The target is CyaY, an iron-sulfur cluster assembly protein from Azotobacter vinelandii. The site is a face of its β-sheet with the adjoining loops and helical residues, and the binder is an antibody Fv.

Target sequence: MSLTEARFHELIDDLQQNVEDVFEDSDLDVDLENSAGVLSVRFENGSQLILSRQEPLRQLWLAARSGGFHFDYDEAGGRWICDASGDSLGELLARVTLEQIGEELEFPEL

Starting design: VH: QVTLVESGGGVVQPGRSLRLSCAFSGFSLSTSQVGVGWIRQAPGKGLEWVAHIYFDDDKYYNPALKSRFTISRDNSKNTLYLQMNSLRAEDTAVYFCARIEWQNDELFDYWGQGTTVTVSS VL: DIQMTQSPSFLSASVGDRVSITCKASQDIRHYVAWYQQKPGKAPKLLIYYASFLQSGVPDRFSGSGSGTDFTLTISSLQPEDFATYYCQQYYSTPWTFGQGTKLEIK

Predicted structure:
């Protein structure tokens, strides 16, 4: 029941673009870099968020100041779900962004 | 090159206090998104997590030790501390300082050599 | 608290053998397992994280597998320097806990 390789990469590409769009549409001064399938969001205060793909597990990994988070794609809900907490990627991105830079951003269903 | 060096161990009587230090280099809690913590090993026994602290001063304790042990840090000296109060014989152990790497996962990727604490009358 | 139960406690094997050490968690911990090697008088060394990922600098004869409650560390071709005690660790939830250890002796 795992995702195909092609669909997995398509889903990750889509989520990374959505995250980039949120930060690009904000008034925040952030440095965005997407290289070799890894998205890095670097904030002015020196902290960062890193969104990477772990193909063998079909997981998205988020590295934030508060820790590393690992997400499985929930086909029924159309969202990425943290395997430890059950939070969606959008919920967790909003939380860690608020924790790291004090800004309230809204992320689409991710 | 990442290194961690523990100090402050010794022989103490039950009920006394002791403060351990861990000087680290090759990374900084003020510029790196990592953690550092303490793991102990009683003679002939396995490993036991004691406490850890992240770069943003967020702290976690083994519940069995939380009432007596306090973790802290001094970023200007790249030093981690463990204050141990009301020491008991069961606290006798080698105390290791270790780094928690968050980018891949929250786990201990570099360890110091340990410092020995012996609690006996 | 999550208990990690290792087996066997003691393992004797020859150079070149394939050996496996198992660790069982008292509840589902997904992939949140690390494996450490500890030689006498030394600090532990991280081998495997997130159940199956090899730490940088660790020989590829070491591998990890499993998810949920059952995890395995495998050494595909045992070398003399692999004589050590091995520990699993869960980091799914605090308190973080270790298995009791497996002492590997080379015949």
């Amino acid at each position: 029941m795992s995702l195909t390789e092609a669909r997995f990469h398509e889903l990750i590409d889509d989520l990374q673009q959505n995250v980039e769009d949120v930060f690009e549409d904000s008034d925040l001064d952030v440095d965005l870099e997407n290289s070799a399938g890894v998205l890095s969001v670097r904030f002015e205060n020196g902290s960062q968020l890193i969104l990477s793909r772990q193909e063998p597990l079909r997981q998205l990994w988020l590295a934030a100041r508060s820790g590393g988070f690992h997400f499985d794609y929930d086909e029924a809900g159309g969202r990425w779900i943290c395997d430890a907490s059950g939070d969606s990627l959008g919920e967790l991105l909003a939380r860690v962004t608020l924790e790291q830079i004090g800004e309230e951003l809204e992320f689409p269903e991710l | 090159q990442v290194t961690l060096v523990e100090s402050g161990g010794g022989v103490v009587q039950p009920g006394r206090s002791l403060r351990l230090s861990c000087a680290f280099s090759g990374f900084s809690l003020s510029t790196s998104q990592v953690g550092v913590g303490w793991i102990r090993q009683a003679p002939g026994k396995g490993l036991e997590w004691v406490a850890h602290i992240y770069f943003d001063d967020d702290k976690y304790y083994n519940p069995a030790l939380k009432s007596r042990f306090t973790i802290s840090r001094d970023n200007s000296k790249n030093t981690l501390y463990l204050q141990m109060n009301s020491l008991r014989a069961e606290d006798t152990a080698v105390y290791f300082c270790a780094r928690i790497e968050w980018q891949n996962d929250e786990l201990f990727d570099y360890w110091g050599q340990g410092t020995t604490v012996t609690v006996s009358s | 608290d999550i208990q990690m139960t290792q087996s066997p406690s003691f393992l004797s094997a020859s150079v070149g053998d394939r050996v496996s050490i198992t660790c069982k968690a008292s509840q589902d911990i997904r992939h949140y397992v690390a494996w450490y090697q500890q030689k006498p008088g030394k600090a532990p060394k991280l081998l495997i994280y997130y159940a199956s990922f090899l730490q940088s600098g660790v020989p590829d004869r070491f591998s990890g597998s499993g998810s949920g409650t059952d995890f395995t560390l495998t050494i595909s071709s045992l070398q003399p320097e692999d004589f050590a005690t091995y520990y699993c660790q869960q980091y799914y939830s605090t308190p973080w806990t270790f298995g009791q250890g497996t002492k590997l002796e080379i015949k």

All structures and binding outcomes here are computational estimates, and none has been measured. Binder residues are marked HC (heavy chain) or LC (light chain), while unmarked residues belong to the target. Numbering runs sequentially along each chain.

The first candidate is HC Asp56→Trp, in CDR-H2, where the aspartate has no steady target contact. Were the binder to take on this edit, the predicted result would be weaker binding. The model finds no reliable placement, so the cause is unclear. The starting design remains the incumbent.

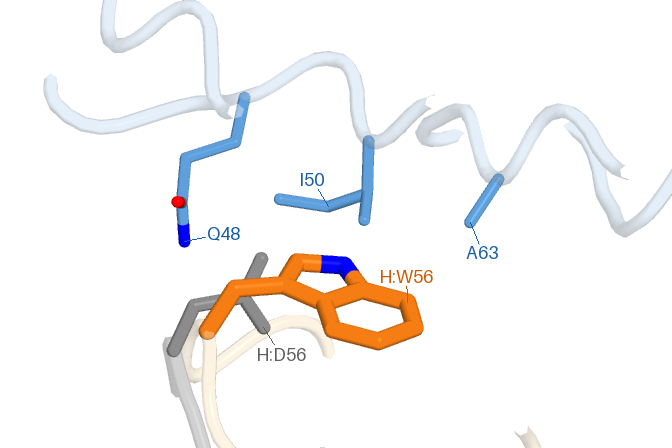
HC Asp56→Trp, with the old binder overlaid on the new pose, shows the old side chain in gray, the new in orange, and target Gln48, Ile50 and Ala63 in blue. Each close-up shows one of several predicted models, with close polar atoms joined by dashes; some don't hold up in repeat predictions, and the text doesn't count them.

Next is LC Arg30→Gln + LC Tyr92→Val. The CDR-L1 arginine rests against Asp83 and hydrogen-bonds to its backbone, while the CDR-L3 tyrosine lies on Ala84. The pair is predicted to be detrimental to binding, and the incumbent stays. The new pose is uncertain. Shorter side chains may lose hold of this target loop, but neither edit can be blamed individually.

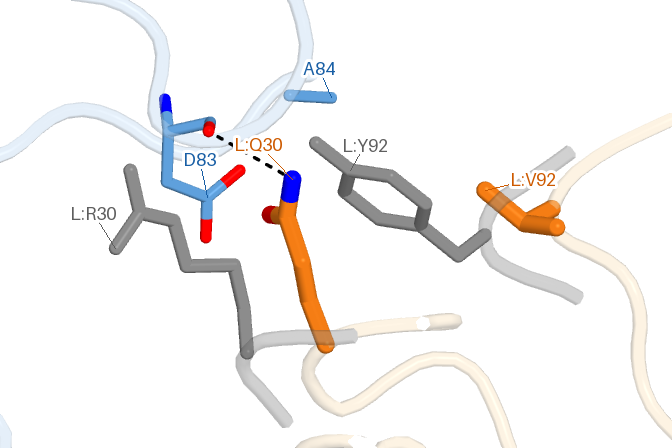
LC Arg30→Gln + LC Tyr92→Val appears beside target Asp83 and Ala84.

HC Glu106→Tyr + LC Arg30→Lys replaces a CDR-H3 glutamate that has no steady contact, along with the arginine on Asp83. When these edits are applied, modelled binding strengthens greatly, and this candidate becomes the incumbent. HC Tyr106 lies over Ala63, Gly67 and Gly68 and hydrogen-bonds to the Ala64 backbone, whereas LC Lys30 only grazes Asp83. The pose shifts: HC Ser32 meets Ser47, HC Gln33 packs against Gln48 and HC Asp56 reaches Arg65, while HC Trp102 leaves Gly67. Alanine and glycine leave backbone accessible, which plausibly suits a flat ring with a polar tip, though the two edits are not separated here.

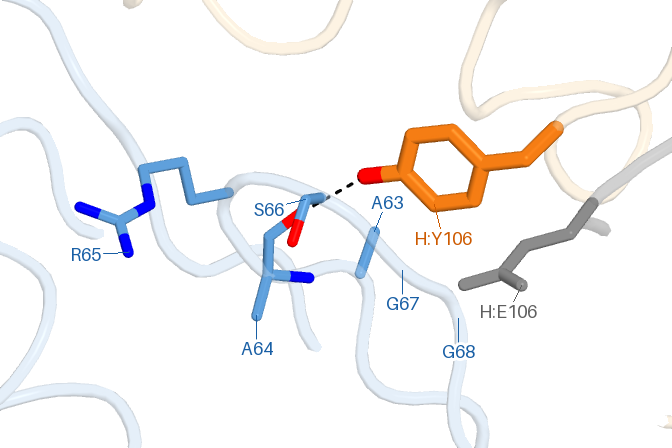
HC Glu106→Tyr is shown with target Ala63 through Gly68.

LC Lys30→Arg + LC Tyr50→His alters the lysine near Asp83 and a CDR-L2 tyrosine that contacts Leu57, Gln59, Trp61 and His70, with hydrogen bonds to Gln59 and Asp83. The variant behaves in the model as a severely compromised binder and is dropped. No dependable pose emerges. The tyrosine has more contacts to lose, making its replacement the likelier cause.

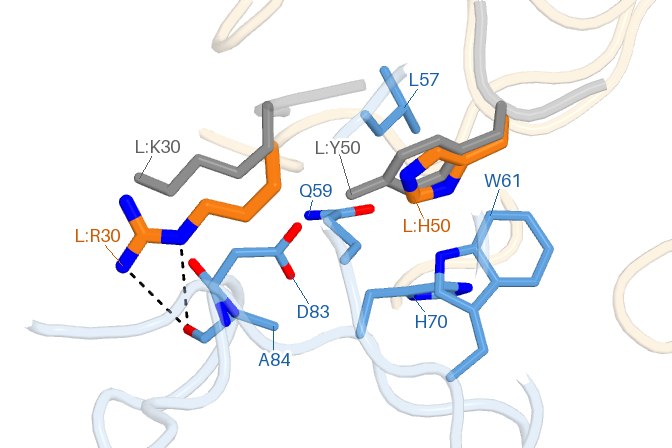
LC Lys30→Arg + LC Tyr50→His is drawn with target Leu57, Gln59, Trp61, His70, Asp83 and Ala84.

LC Tyr32→Ser changes a CDR-L1 residue that sits against His70, Asp83 and Ala84 and hydrogen-bonds to His70 and Asp83. With this edit, the binder is expected to bind far less tightly, so the incumbent stands. The complex cannot be placed with confidence. Serine keeps a hydroxyl but probably lacks the reach and surface to bridge these residues.

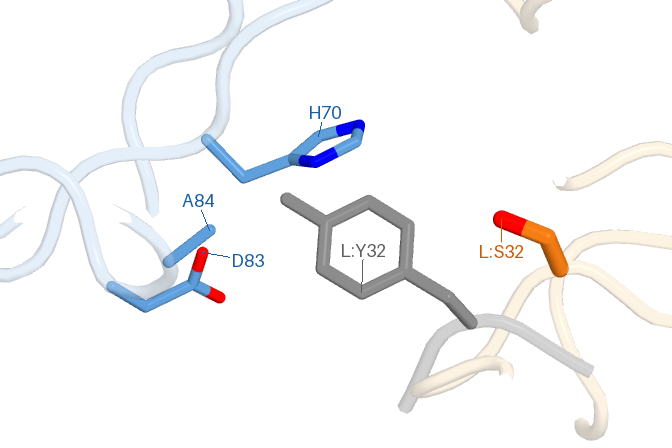
LC Tyr32→Ser is shown near target His70, Asp83 and Ala84.

LC Lys30→Tyr puts a ring where the lysine brushes Asp83. After this edit, the computed affinity is lower, and the lysine stays. The new tyrosine packs against Asp83 and Ala84, but LC Tyr32 loses its own packing on both, and HC Ser32 leaves Ser47. The added ring seems to compete with its neighbor for the same surface.

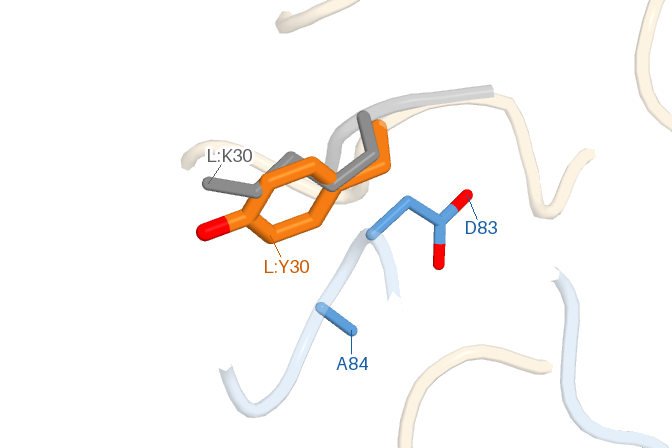
LC Lys30→Tyr appears with target Asp83 and Ala84.

LC His31→Arg replaces another CDR-L1 residue with only a glancing contact on Asp83. Were the binder to adopt it, the predicted result would be improved binding, and it joins the incumbent. The arginine lies against Leu57, while HC Phe55 loses contact with Arg65. No salt bridge appears, so the benefit may come from the long aliphatic stem reaching a hydrophobic residue.

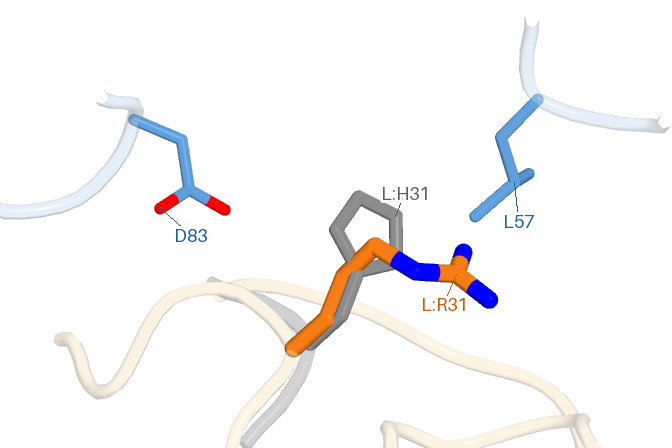
LC His31→Arg is drawn with target Leu57 and Asp83.

HC Gln33→His falls in CDR-H1, where the glutamine leans on Gln48 and hydrogen-bonds to the backbones of Gln48 and Ala63. Relative to the incumbent, the edit is predicted to be roughly neutral for binding and is not kept. Histidine contacts Ser47, Gln48 and Ala64 and bonds to the Gln48 and Arg65 backbones. HC Phe55 regains Arg65, but HC Ser32 loses hydrogen bonds to Gln48 and the Gly46 backbone, so gains and losses may cancel.

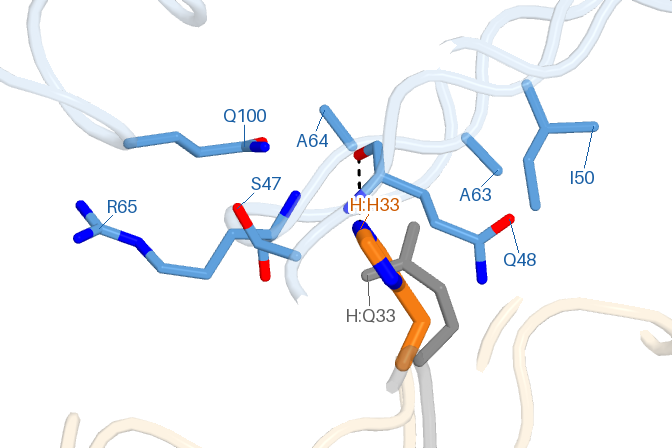
HC Gln33→His is shown among target Ser47, Gln48, Ile50, Ala63, Ala64, Arg65 and Gln100.

LC Tyr32→Arg exchanges the ring on His70, Asp83 and Ala84 for a flexible cation. When it is applied, binding is expected to weaken sharply, and the tyrosine is retained. Arginine forms a salt bridge with Asp83 and hydrogen-bonds to His70 and the Gly68 backbone, and the heavy chain gains some packing. However, the ring's packing disappears, as do the LC Tyr50 bond to Gln59 and the LC Tyr92 contact with Ala84. Taken with serine, this suggests that polar bonding alone cannot replace the aromatic fit.

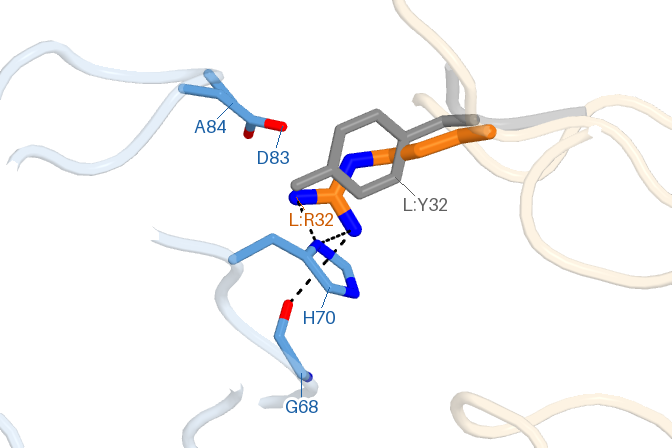
LC Tyr32→Arg appears beside target Gly68, His70, Asp83 and Ala84.

HC Gln33→Ala puts a methyl group in place of the side chain that engages Gln48 and Ala63. This variant is modelled as a poorer binder and is set aside. Alanine only skims Ile50, and the glutamine's hydrogen bonds are gone. HC Ser32 rearranges around Gln48 and HC Asp105 meets Trp61, apparently without making up the loss.

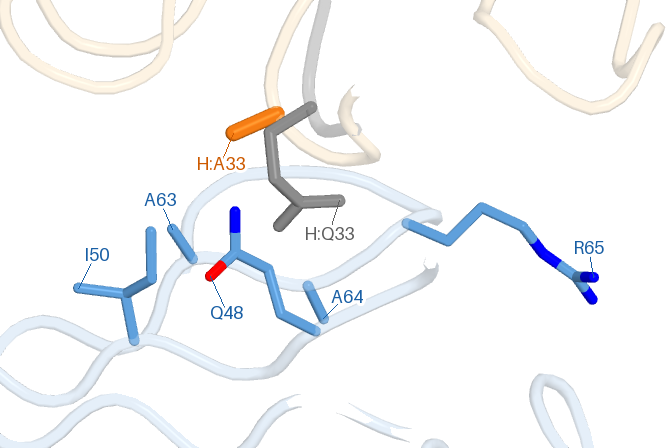
HC Gln33→Ala is drawn with target Gln48, Ile50, Ala63, Ala64 and Arg65.

HC Gln33→Thr swaps the same backbone-bonding glutamine for a short, branched residue. With it, the binder is expected to bind more tightly, making this the incumbent. Threonine hydrogen-bonds to Gln48 and packs against Ile50. HC Thr31 takes over the Gly46 and Gln48 bonds from HC Ser32, while LC Tyr92 leaves Ala84. Threonine probably benefits from combining a hydrogen bond, which alanine lacks, with Ile50 packing that glutamine and histidine do not supply.

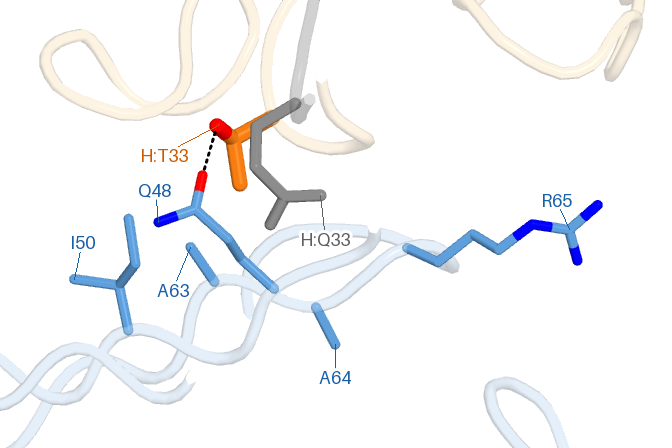
HC Gln33→Thr is drawn with target Gln48, Ile50, Ala63, Ala64 and Arg65.

HC Thr31→Asn + LC Tyr50→His involves both chains. The CDR-H1 threonine bonds to Arg42, Gln48 and the Gly46 backbone, and the tyrosine spans Leu57, Gln59, Trp61 and His70. After these edits, predicted affinity is lower, and neither is kept. Asparagine holds only a bond to Gln48. Histidine still touches Trp61 and His70 but loses Leu57, Gln59 and Asp83. The pose shifts, bringing HC Tyr54 and HC Asp58 to Ser66 and taking HC Trp102 off Ile50. Either edit could contribute to the decline.

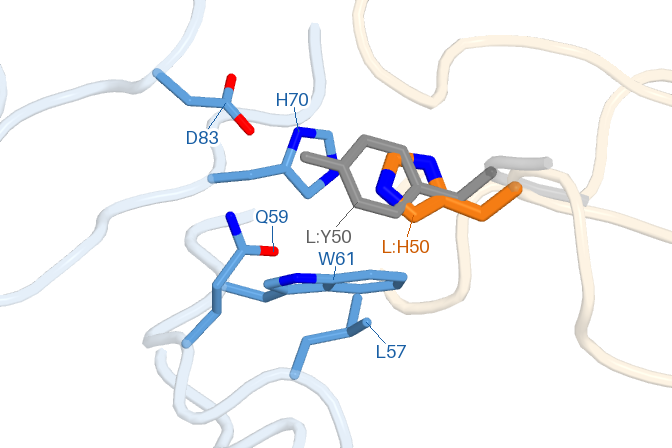
LC Tyr50→His is shown with target Leu57, Gln59, Trp61, His70 and Asp83.

HC Tyr106→Ile replaces the ring that covers Ala63, Gly67 and Gly68 and bonds to the Ala64 backbone. Were the binder to take this on, the result would be a large predicted loss of binding, so the incumbent is unchanged. There is no trustworthy pose to inspect. This single edit supports the tyrosine's importance, perhaps because a branched aliphatic group can neither lie as flat nor offer a hydroxyl.

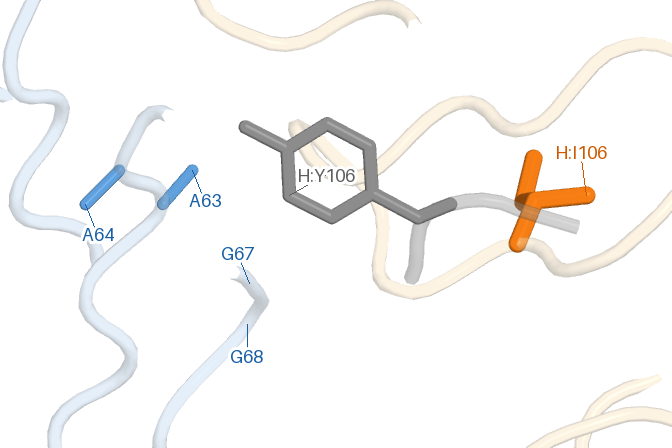
HC Tyr106→Ile appears with target Ala63, Ala64, Gly67 and Gly68.

LC Tyr50→Val places a small hydrophobic residue where tyrosine covers the Trp61 patch and bonds to Gln59 and Asp83. The edit is computed to be strongly detrimental to binding and is not carried forward. The model does not settle on a pose. Valine is probably too short to span the patch, and its side chain cannot hydrogen-bond.

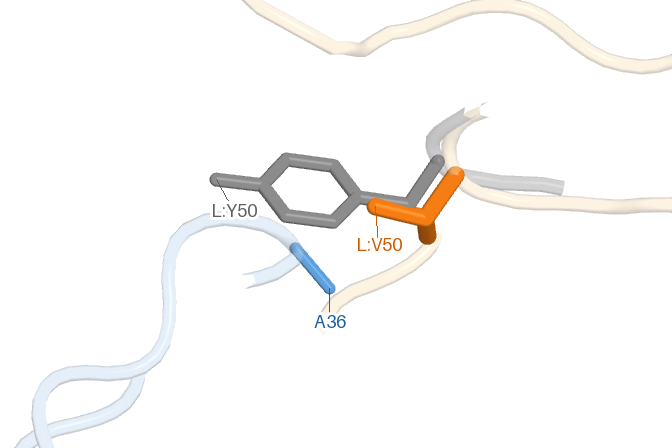
LC Tyr50→Val is shown with target Ala36, with the old binder overlaid on the new pose.

The best design overall carries HC Gln33→Thr + HC Glu106→Tyr + LC Arg30→Lys + LC His31→Arg. It is predicted to bind far better than the start, with a confidently modelled interface.

Final design: VH: QVTLVESGGGVVQPGRSLRLSCAFSGFSLSTSTVGVGWIRQAPGKGLEWVAHIYFDDDKYYNPALKSRFTISRDNSKNTLYLQMNSLRAEDTAVYFCARIEWQNDYLFDYWGQGTTVTVSS VL: DIQMTQSPSFLSASVGDRVSITCKASQDIKRYVAWYQQKPGKAPKLLIYYASFLQSGVPDRFSGSGSGTDFTLTISSLQPEDFATYYCQQYYSTPWTFGQGTKLEIK

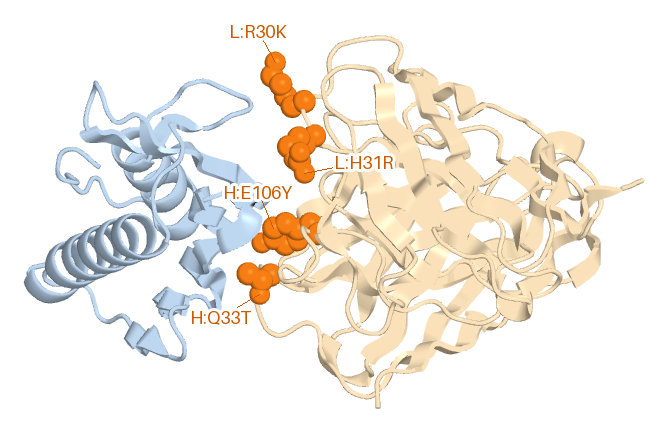
The whole final complex shows the target in pale blue, the binder in pale orange, and side chains that differ from the start as orange spheres.

Against this target, the predictions favor an interface carried by tyrosines that both pack and hydrogen-bond: HC Tyr106 over Ala63, Gly67 and Gly68, LC Tyr32 between His70 and Asp83, and LC Tyr50 across Leu57, Gln59, Trp61 and His70. Around them, they favor a compact polar residue such as threonine at HC position 33, serving both Gln48 and Ile50, and a long side chain such as arginine at LC position 31, reaching Leu57. Threonine at HC position 31 and lysine at LC position 30 fit the best design, though their individual contributions are less certain. The predictions argue against tryptophan at HC position 56, alanine at HC position 33, a competing ring at LC position 30, and trading the anchoring tyrosines for smaller or charged residues, even when a salt bridge is on offer.